Mutations in a minibinder designed against the copper chaperone CopZ

The target is the copper chaperone CopZ.

Target sequence: MTTKRAILQLDGLTCPSCMTKIESALAHQPGVEKVKVLFNASKAKADFDDSQVSAEELGQVVDKLGYEVKKIKVKDQVAAK

Starting binder sequence: GDDDDDNEAREERIAAMEKELVKAVIDYKENGGPKEKAEALIAKYAKNPDMAAAVKKFKKWIEQ

Computed backbone of the complex, before any changes:
């Protein structure tokens, strides 16, 4: 029911294939619905169900791929205003 | 309040454009794809001020 957005600030992405790896890994997590990776900004954003997965778990997914997560921010997704 | 909704739409457009560029660049550099496709996308998105920094990075990558 409750959908939130995790915003993962990463260490600078240096290769184009890094975007694809991160996007796929996050999209495969249970409870994750939408994934968006910003290459130049070095951010990954994932919409997730906070009853199935946590933002910290999403950070661990990216970390296990070999990408350092510098900061994690969580925001309400629907009707955030 | 949080103003990210307007930035979110802009970021979605940027993410889609960056993903398109990534695919074309990978095709050229790794899969024997046409360099011209990557160059065309770079030229197309060079006109977009939101893409200036990204285009610069992809241009460097295809010129190596």
């Amino acid at each position: 029911m409750t959908t939130k957005r995790a915003i993962l600030q990463l260490d600078g992405l240096t290769c184009p294939s890094c975007m694809t790896k991160i996007e796929s890994a996050l999209a495969h997590q249970p409870g994750v619905e939408k994934v968006k990776v910003l290459f130049n900004a070095s951010k990954a954003k994932a919409d997730f169900d906070d009853s199935q997965v946590s933002a910290e778990e999403l950070g661990q997914v990216v970390d296990k791929l070999g990408y350092e997560v510098k900061k994690i921010k969580v925001k309400d997704q629907v009707a955030a205003k | 309040g949080d103003d990210d909704d307007d930035n979110e739409a802009r970021e979605e457009r940027i993410a889609a454009m960056e993903k398109e560029l990534v695919k074309a660049v990978i095709d050229y550099k790794e899969n024997g794809g046409p360099k011209e496709k990557a160059e065309a996308l770079i030229a197309k998105y060079a006109k977009n001020p939101d893409m200036a920094a990204a285009v610069k990075k992809f241009k460097k990558w295809i010129e190596q």

All structures and binding effects described here come from computation, not from experiment.

(1) In the D2N/E8R/I26H/A54E variant, the binder's predicted hold on the target is much weaker, and no reliable complex emerges. In the starting design, the first baseline, E8 forms salt bridges with target R5, K36 and K45, while I26 rests on target P16 and S17. Arginine may be repelled by the basic patch, and histidine may pack less well, but no single mutation can be blamed. The baseline stands.

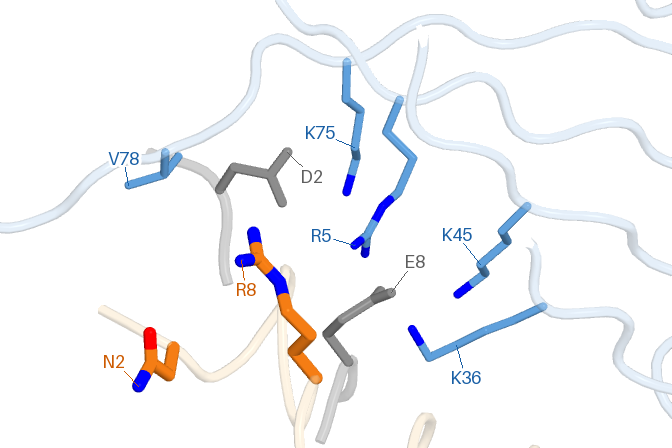
E8R and D2N with target R5, K36, K45 and K75, showing old side chains in gray, new ones in orange and target residues in blue. Here and below, any dashes link polar atoms that lie close in one sampled model; the description keeps to bonds found in a majority of the models.

(2) According to the prediction, V22A/E39D makes the binder better at holding the target. In helix 1, V22 touches target P16 and M19, whereas alanine touches only P16. Binder A54 gains contact with target F39, so the smaller side chain may let the helices settle differently. Binder position 39, in helix 2, makes no lasting contact either way. Both mutations enter the baseline.

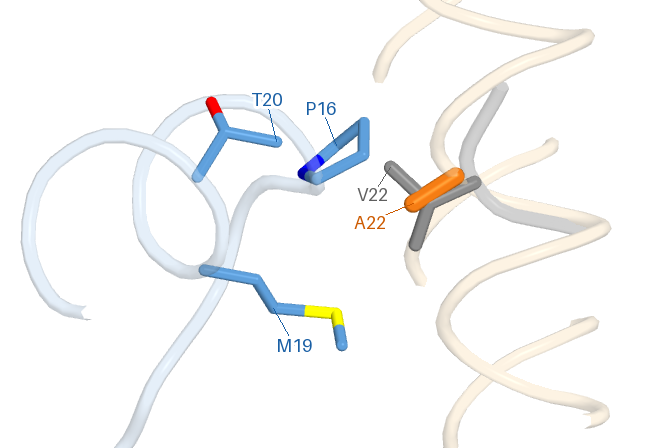
V22A with target P16, M19 and T20.

(3) E11D/E12A/K19Y/F58A in the binder greatly weakens predicted binding, leaving no dependable pose. In the baseline, E11 pairs with target K45, E12 with target K34 and K36, and K19 with target E23, while F58 in helix 3 lies against target P16 and F39. Removing two charges and an aromatic ring together probably costs both attraction and nonpolar packing. The variant is discarded.

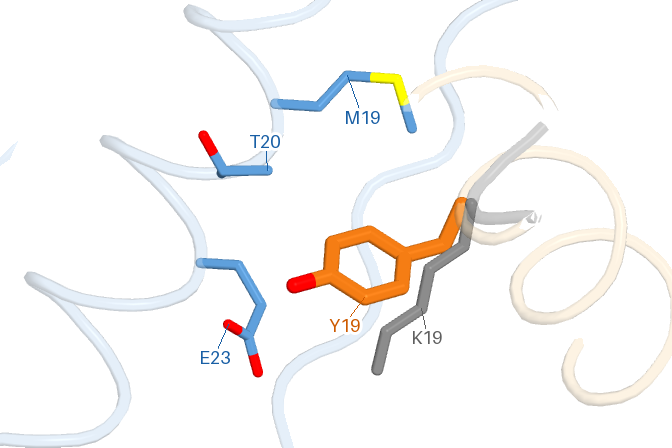
K19Y with target M19, T20 and E23.

(4) Once E12D/A53G is introduced, the binder is expected to bind more tightly. Aspartate keeps the salt bridges to target K34 and K36 but no longer packs against K36, which binder E11 now engages through both packing and charge. Position 53, in helix 3, only grazes target N40 before and after. The shorter acid may make room for its neighbor, although the mutations are not separated. Both are carried forward.

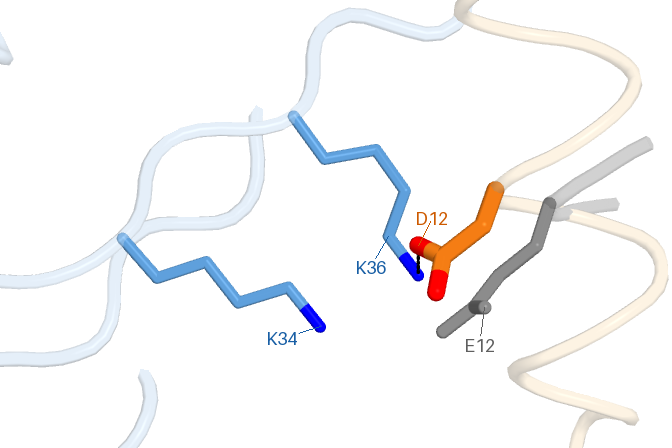
E12D with target K34 and K36.

(5) Where D5E/E18K is made, computed affinity falls sharply and the binder has no convincing placement. D5, in the N-terminal loop, only brushes target K75. E18, in helix 1, lies against target M19 and F39 and hydrogen-bonds to the backbone of F39 and N40. Lysine cannot accept hydrogen bonds from backbone amides, making E18K the likelier cause. Neither mutation is kept.

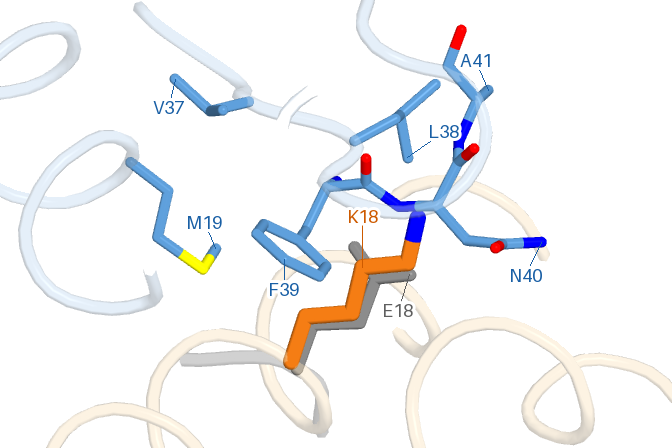
E18K, laid onto the earlier design's pose, with target M19, F39 and N40.

(6) From what the model says, E18Q/K19Q likely diminishes binding. Q18 retains the packing, but its backbone partners shift from target F39 and N40 to V37 and F39. Q19 reduces the salt bridge with target E23 to a hydrogen bond, and binder K57 loses its bond to target N40. Similar shape without charge appears insufficient at one or both positions. The baseline is retained.

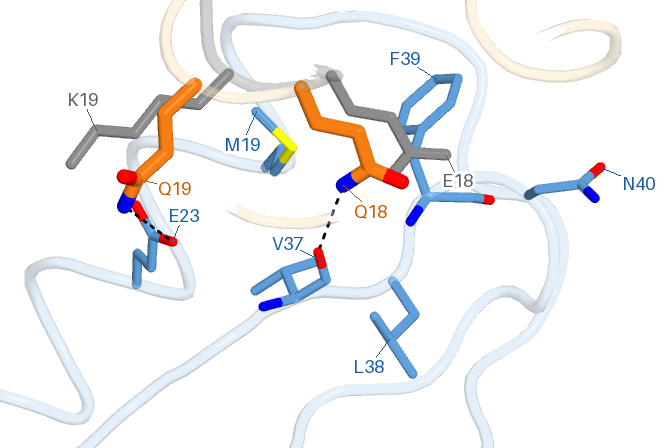
E18Q and K19Q with target M19, E23, V37, F39 and N40.

(7) In the I26M/G53V variant, the modelled hold on the target is weaker. Methionine meets target P16 and S17 as isoleucine does. Valine now presses on target N40, and binder K57 exchanges its hydrogen bond to N40 for one to the target L13 backbone. Crowding near N40 or the flexibility of methionine could be responsible, but the contacts do not settle this. The pair is dropped.

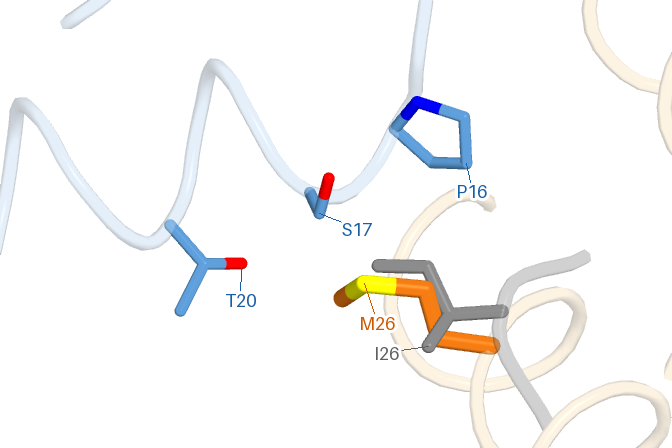
I26M with target P16, S17 and T20.

(8) According to the prediction, N48D/W61Y makes the binder no better or worse at holding the target. Loop position 48 has no stable contact in either form. In helix 3, tyrosine covers target C15 and P16 as tryptophan does, suggesting that a single ring suffices. The baseline does not change.

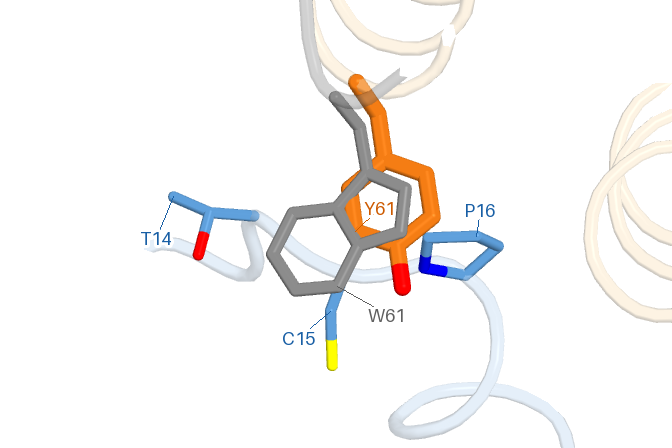
W61Y with target T14, C15 and P16.

(9) D5T/E8S in the binder leaves predicted binding about as it is. T5 loses a marginal contact with target K75, and S8 gives up the salt bridges to target R5 and K34. These charge pairs seem to contribute little, perhaps because water competes for them. The variant is not taken forward.

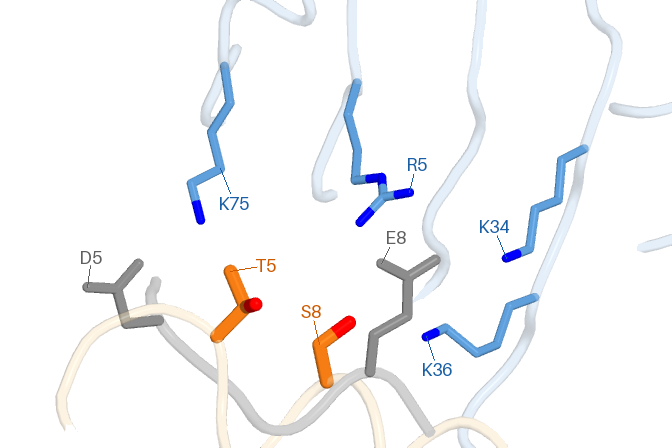
E8S and D5T with target R5, K34, K36 and K75.

(10) Once G1S/A54S/K56R/W61Y is introduced, the binder is predicted to bind more tightly. Y61 keeps the packing on target C15 and P16, S54 only skims target N40, and positions 1 and 56 make no lasting contact. Elsewhere, binder K57 gains hydrogen bonds to the backbone of target L13 and F39, and binder E30 gains one to target S17, while binder positions 18, 19 and 22 lose some packing. The benefit may therefore be indirect, particularly as W61Y brings no evident gain in variant 8. All four mutations join the baseline.

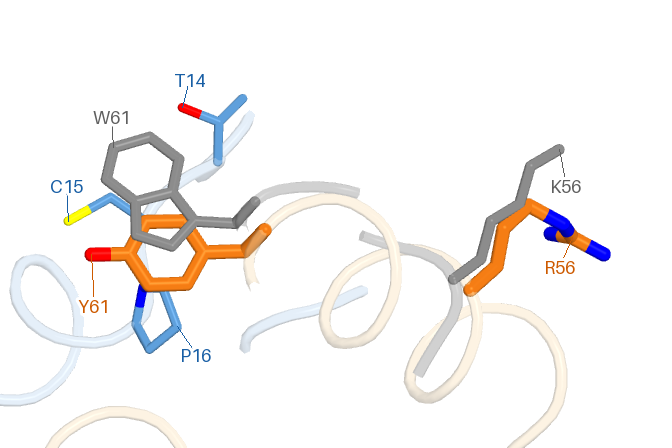
W61Y and K56R with target T14, C15 and P16.

(11) Where A15Y/Y61L is made, computed affinity is roughly preserved. A15, in helix 1, scarcely reaches target V37 and L38, whereas tyrosine packs against target E23, K36 and V37 and hydrogen-bonds to E23. L61 keeps target P16 but trades C15 for F39, and the bond from binder E30 to target S17 disappears. Gains and losses may cancel, and the baseline stays.

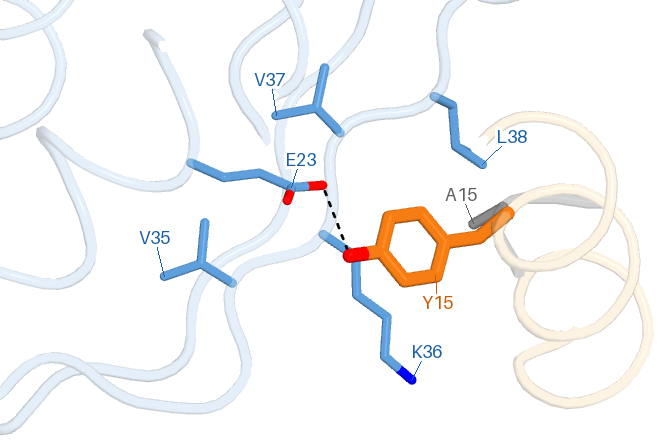
A15Y with target E23, K36, V37 and L38.

(12) From what the model says, K57Y likely diminishes binding. K57, in helix 3, hydrogen-bonds to the backbone of target L13 and F39 and lies along F39 and N40. Tyrosine keeps the F39 packing but bonds to the target T14 backbone instead. A lysine ammonium group can bridge carbonyls from two loops, which a hydroxyl on a rigid ring probably cannot match. K57 is retained.

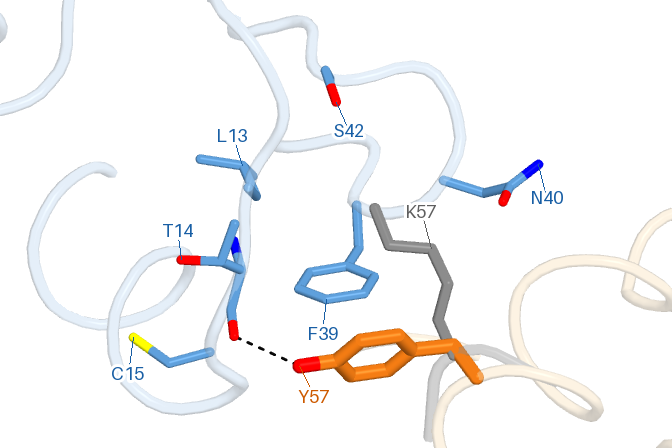
K57Y with target L13, T14, F39 and N40.

(13) In the E11Q/D12Y variant, the predicted hold on the target is essentially unchanged. Q11 still packs against target L38 and replaces the salt bridge to target K45 with a hydrogen bond. Y12 lies against target K36 instead of pairing with its charge. Neutral contacts apparently substitute adequately here, but neither mutation is kept.

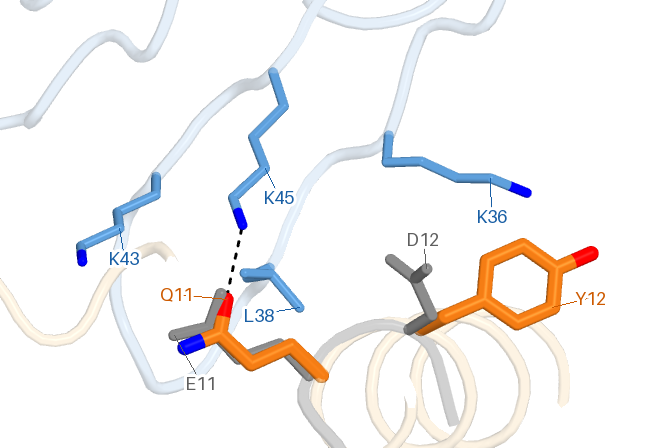
E11Q and D12Y with target K36, L38, K43 and K45.

(14) According to the prediction, D2P makes the binder better at holding the target. Neither residue at this loop position touches the target consistently, so contacts do not explain the gain. Proline might restrict the loose N-terminus, or removing a charge from this acidic stretch might help. D2P enters the baseline.

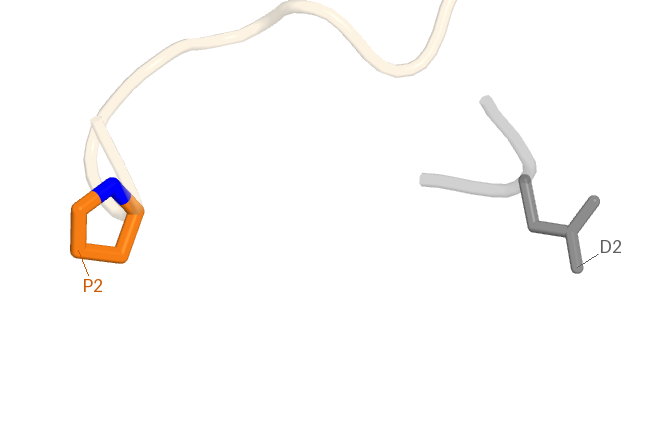
D2P, with the old binder laid onto the new pose and no target residue near enough to draw.

(15) I14V in the binder leaves modelled binding much as it is. Both side chains at this helix 1 position only graze target L38, so shortening the residue by one carbon probably removes little from the interface. The baseline keeps I14.

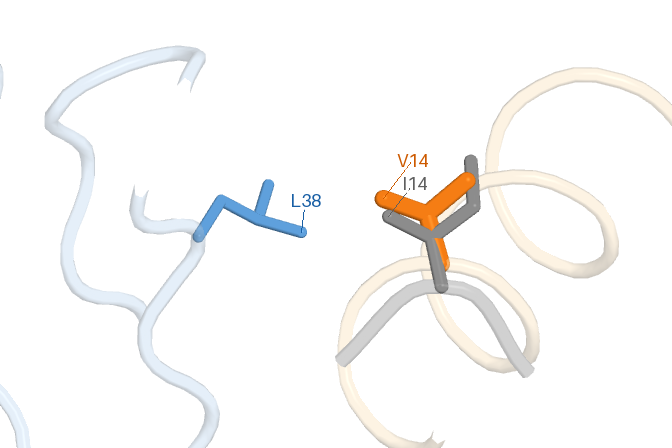
I14V with target L38.

(16) Once K57Y is introduced into the baseline that now carries P2, the binder is expected to bind far more loosely. Lysine here bonds to target S42 as well as the backbone of L13 and F39. Tyrosine loses these bonds, again bonds to the target T14 backbone, and packs against T14 and F39. Together with variant 12, this suggests that ring packing cannot replace the lysine's hydrogen bonds. K57 stays.

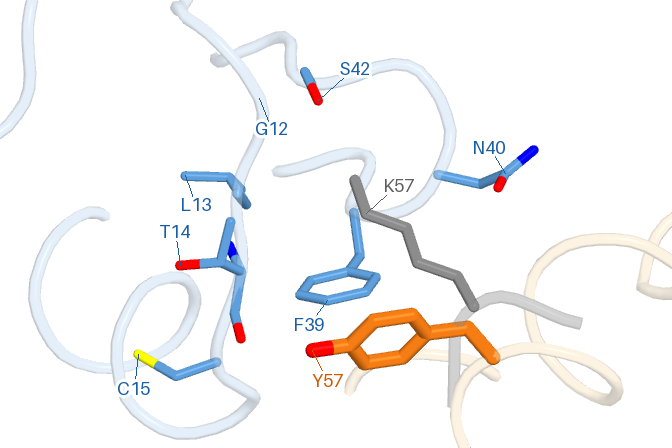
K57Y with target L13, T14, F39, N40 and S42.

(17) Where E8D/E18I/K19Y/I26N is made, predicted affinity drops steeply. I18 packs against target M19 and F39 but cannot make the glutamate's hydrogen bonds to the F39 and N40 backbone. Y19 rests on target T20, giving up the salt bridge to E23, and binder K57 shifts a backbone bond from target F39 to N40. D8 adds a salt bridge to target K36, and N26 adds a bond to the target S17 backbone. The losses at positions 18 and 19 plausibly outweigh these additions, consistent with variant 6. The variant is set aside.

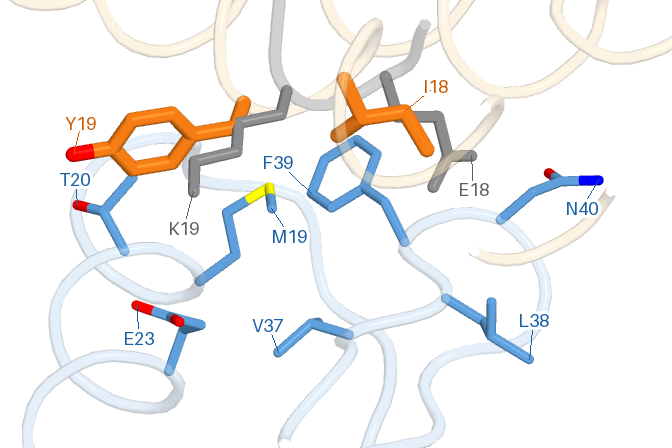
E18I and K19Y with target M19, T20, E23, F39 and N40.

(18) From what the model says, E8P/D12S likely has little effect on binding. P8 loses the salt bridge to target R5, and S12 holds target K36 through a hydrogen bond instead of a charge pair. As in variants 9 and 13, these acids early in helix 1 appear replaceable. The baseline is unchanged.

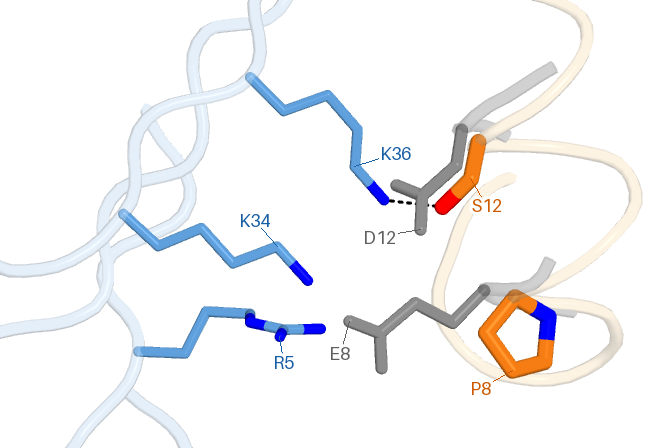
E8P and D12S with target R5, K34 and K36.

The best design overall is variant 14, which carries G1S/D2P/E12D/V22A/E39D/A53G/A54S/K56R/W61Y. Its predicted binding is far better than that of the starting design, and its interface is modelled with confidence.

Final binder sequence: SPDDDDNEAREDRIAAMEKELAKAVIDYKENGGPKEKADALIAKYAKNPDMAGSVRKFKKYIEQ

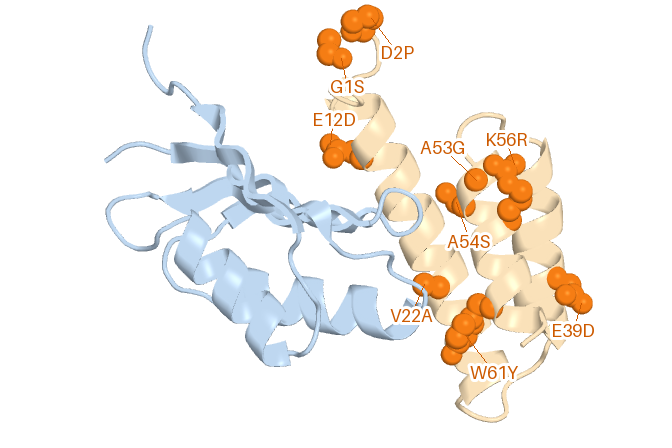
The final complex, with the target in pale blue, the binder in pale orange and side chains that differ from the start as orange spheres.

The predictions favor a binder that hydrogen-bonds to the CopZ loops around L13 and F39 while covering the nonpolar surfaces of target P16 and F39. The clearest preference is for lysine at binder position 57, which bridges the two loops; tyrosine alone weakens predicted binding in both backgrounds tried. Glutamate is favored at 18, for the backbone of target F39 and N40, and lysine at 19, for target E23. Every variant that replaces either fares worse, although neither is mutated alone.

Nonpolar packing comes from binder I26 on target P16 and S17, F58 on target P16 and F39, and Y61 on target C15 and P16. The support for isoleucine at 26 and an aromatic ring at 58 comes only from combined mutations, while position 61 appears to accept tryptophan, tyrosine or leucine. Small residues at 22 and 53 accompany predicted gains, and proline at 2 helps without a steady target contact.

Binder positions 8, 11 and 12 face the basic strand residues R5, K36 and K45 of the target. Acids suit them, but several neutral replacements are tolerated. The predictions argue against removing the charges at 18, 19 or 57 and, more tentatively, against arginine at 8, polar residues at 26, valine at 53 and loss of the ring at 58.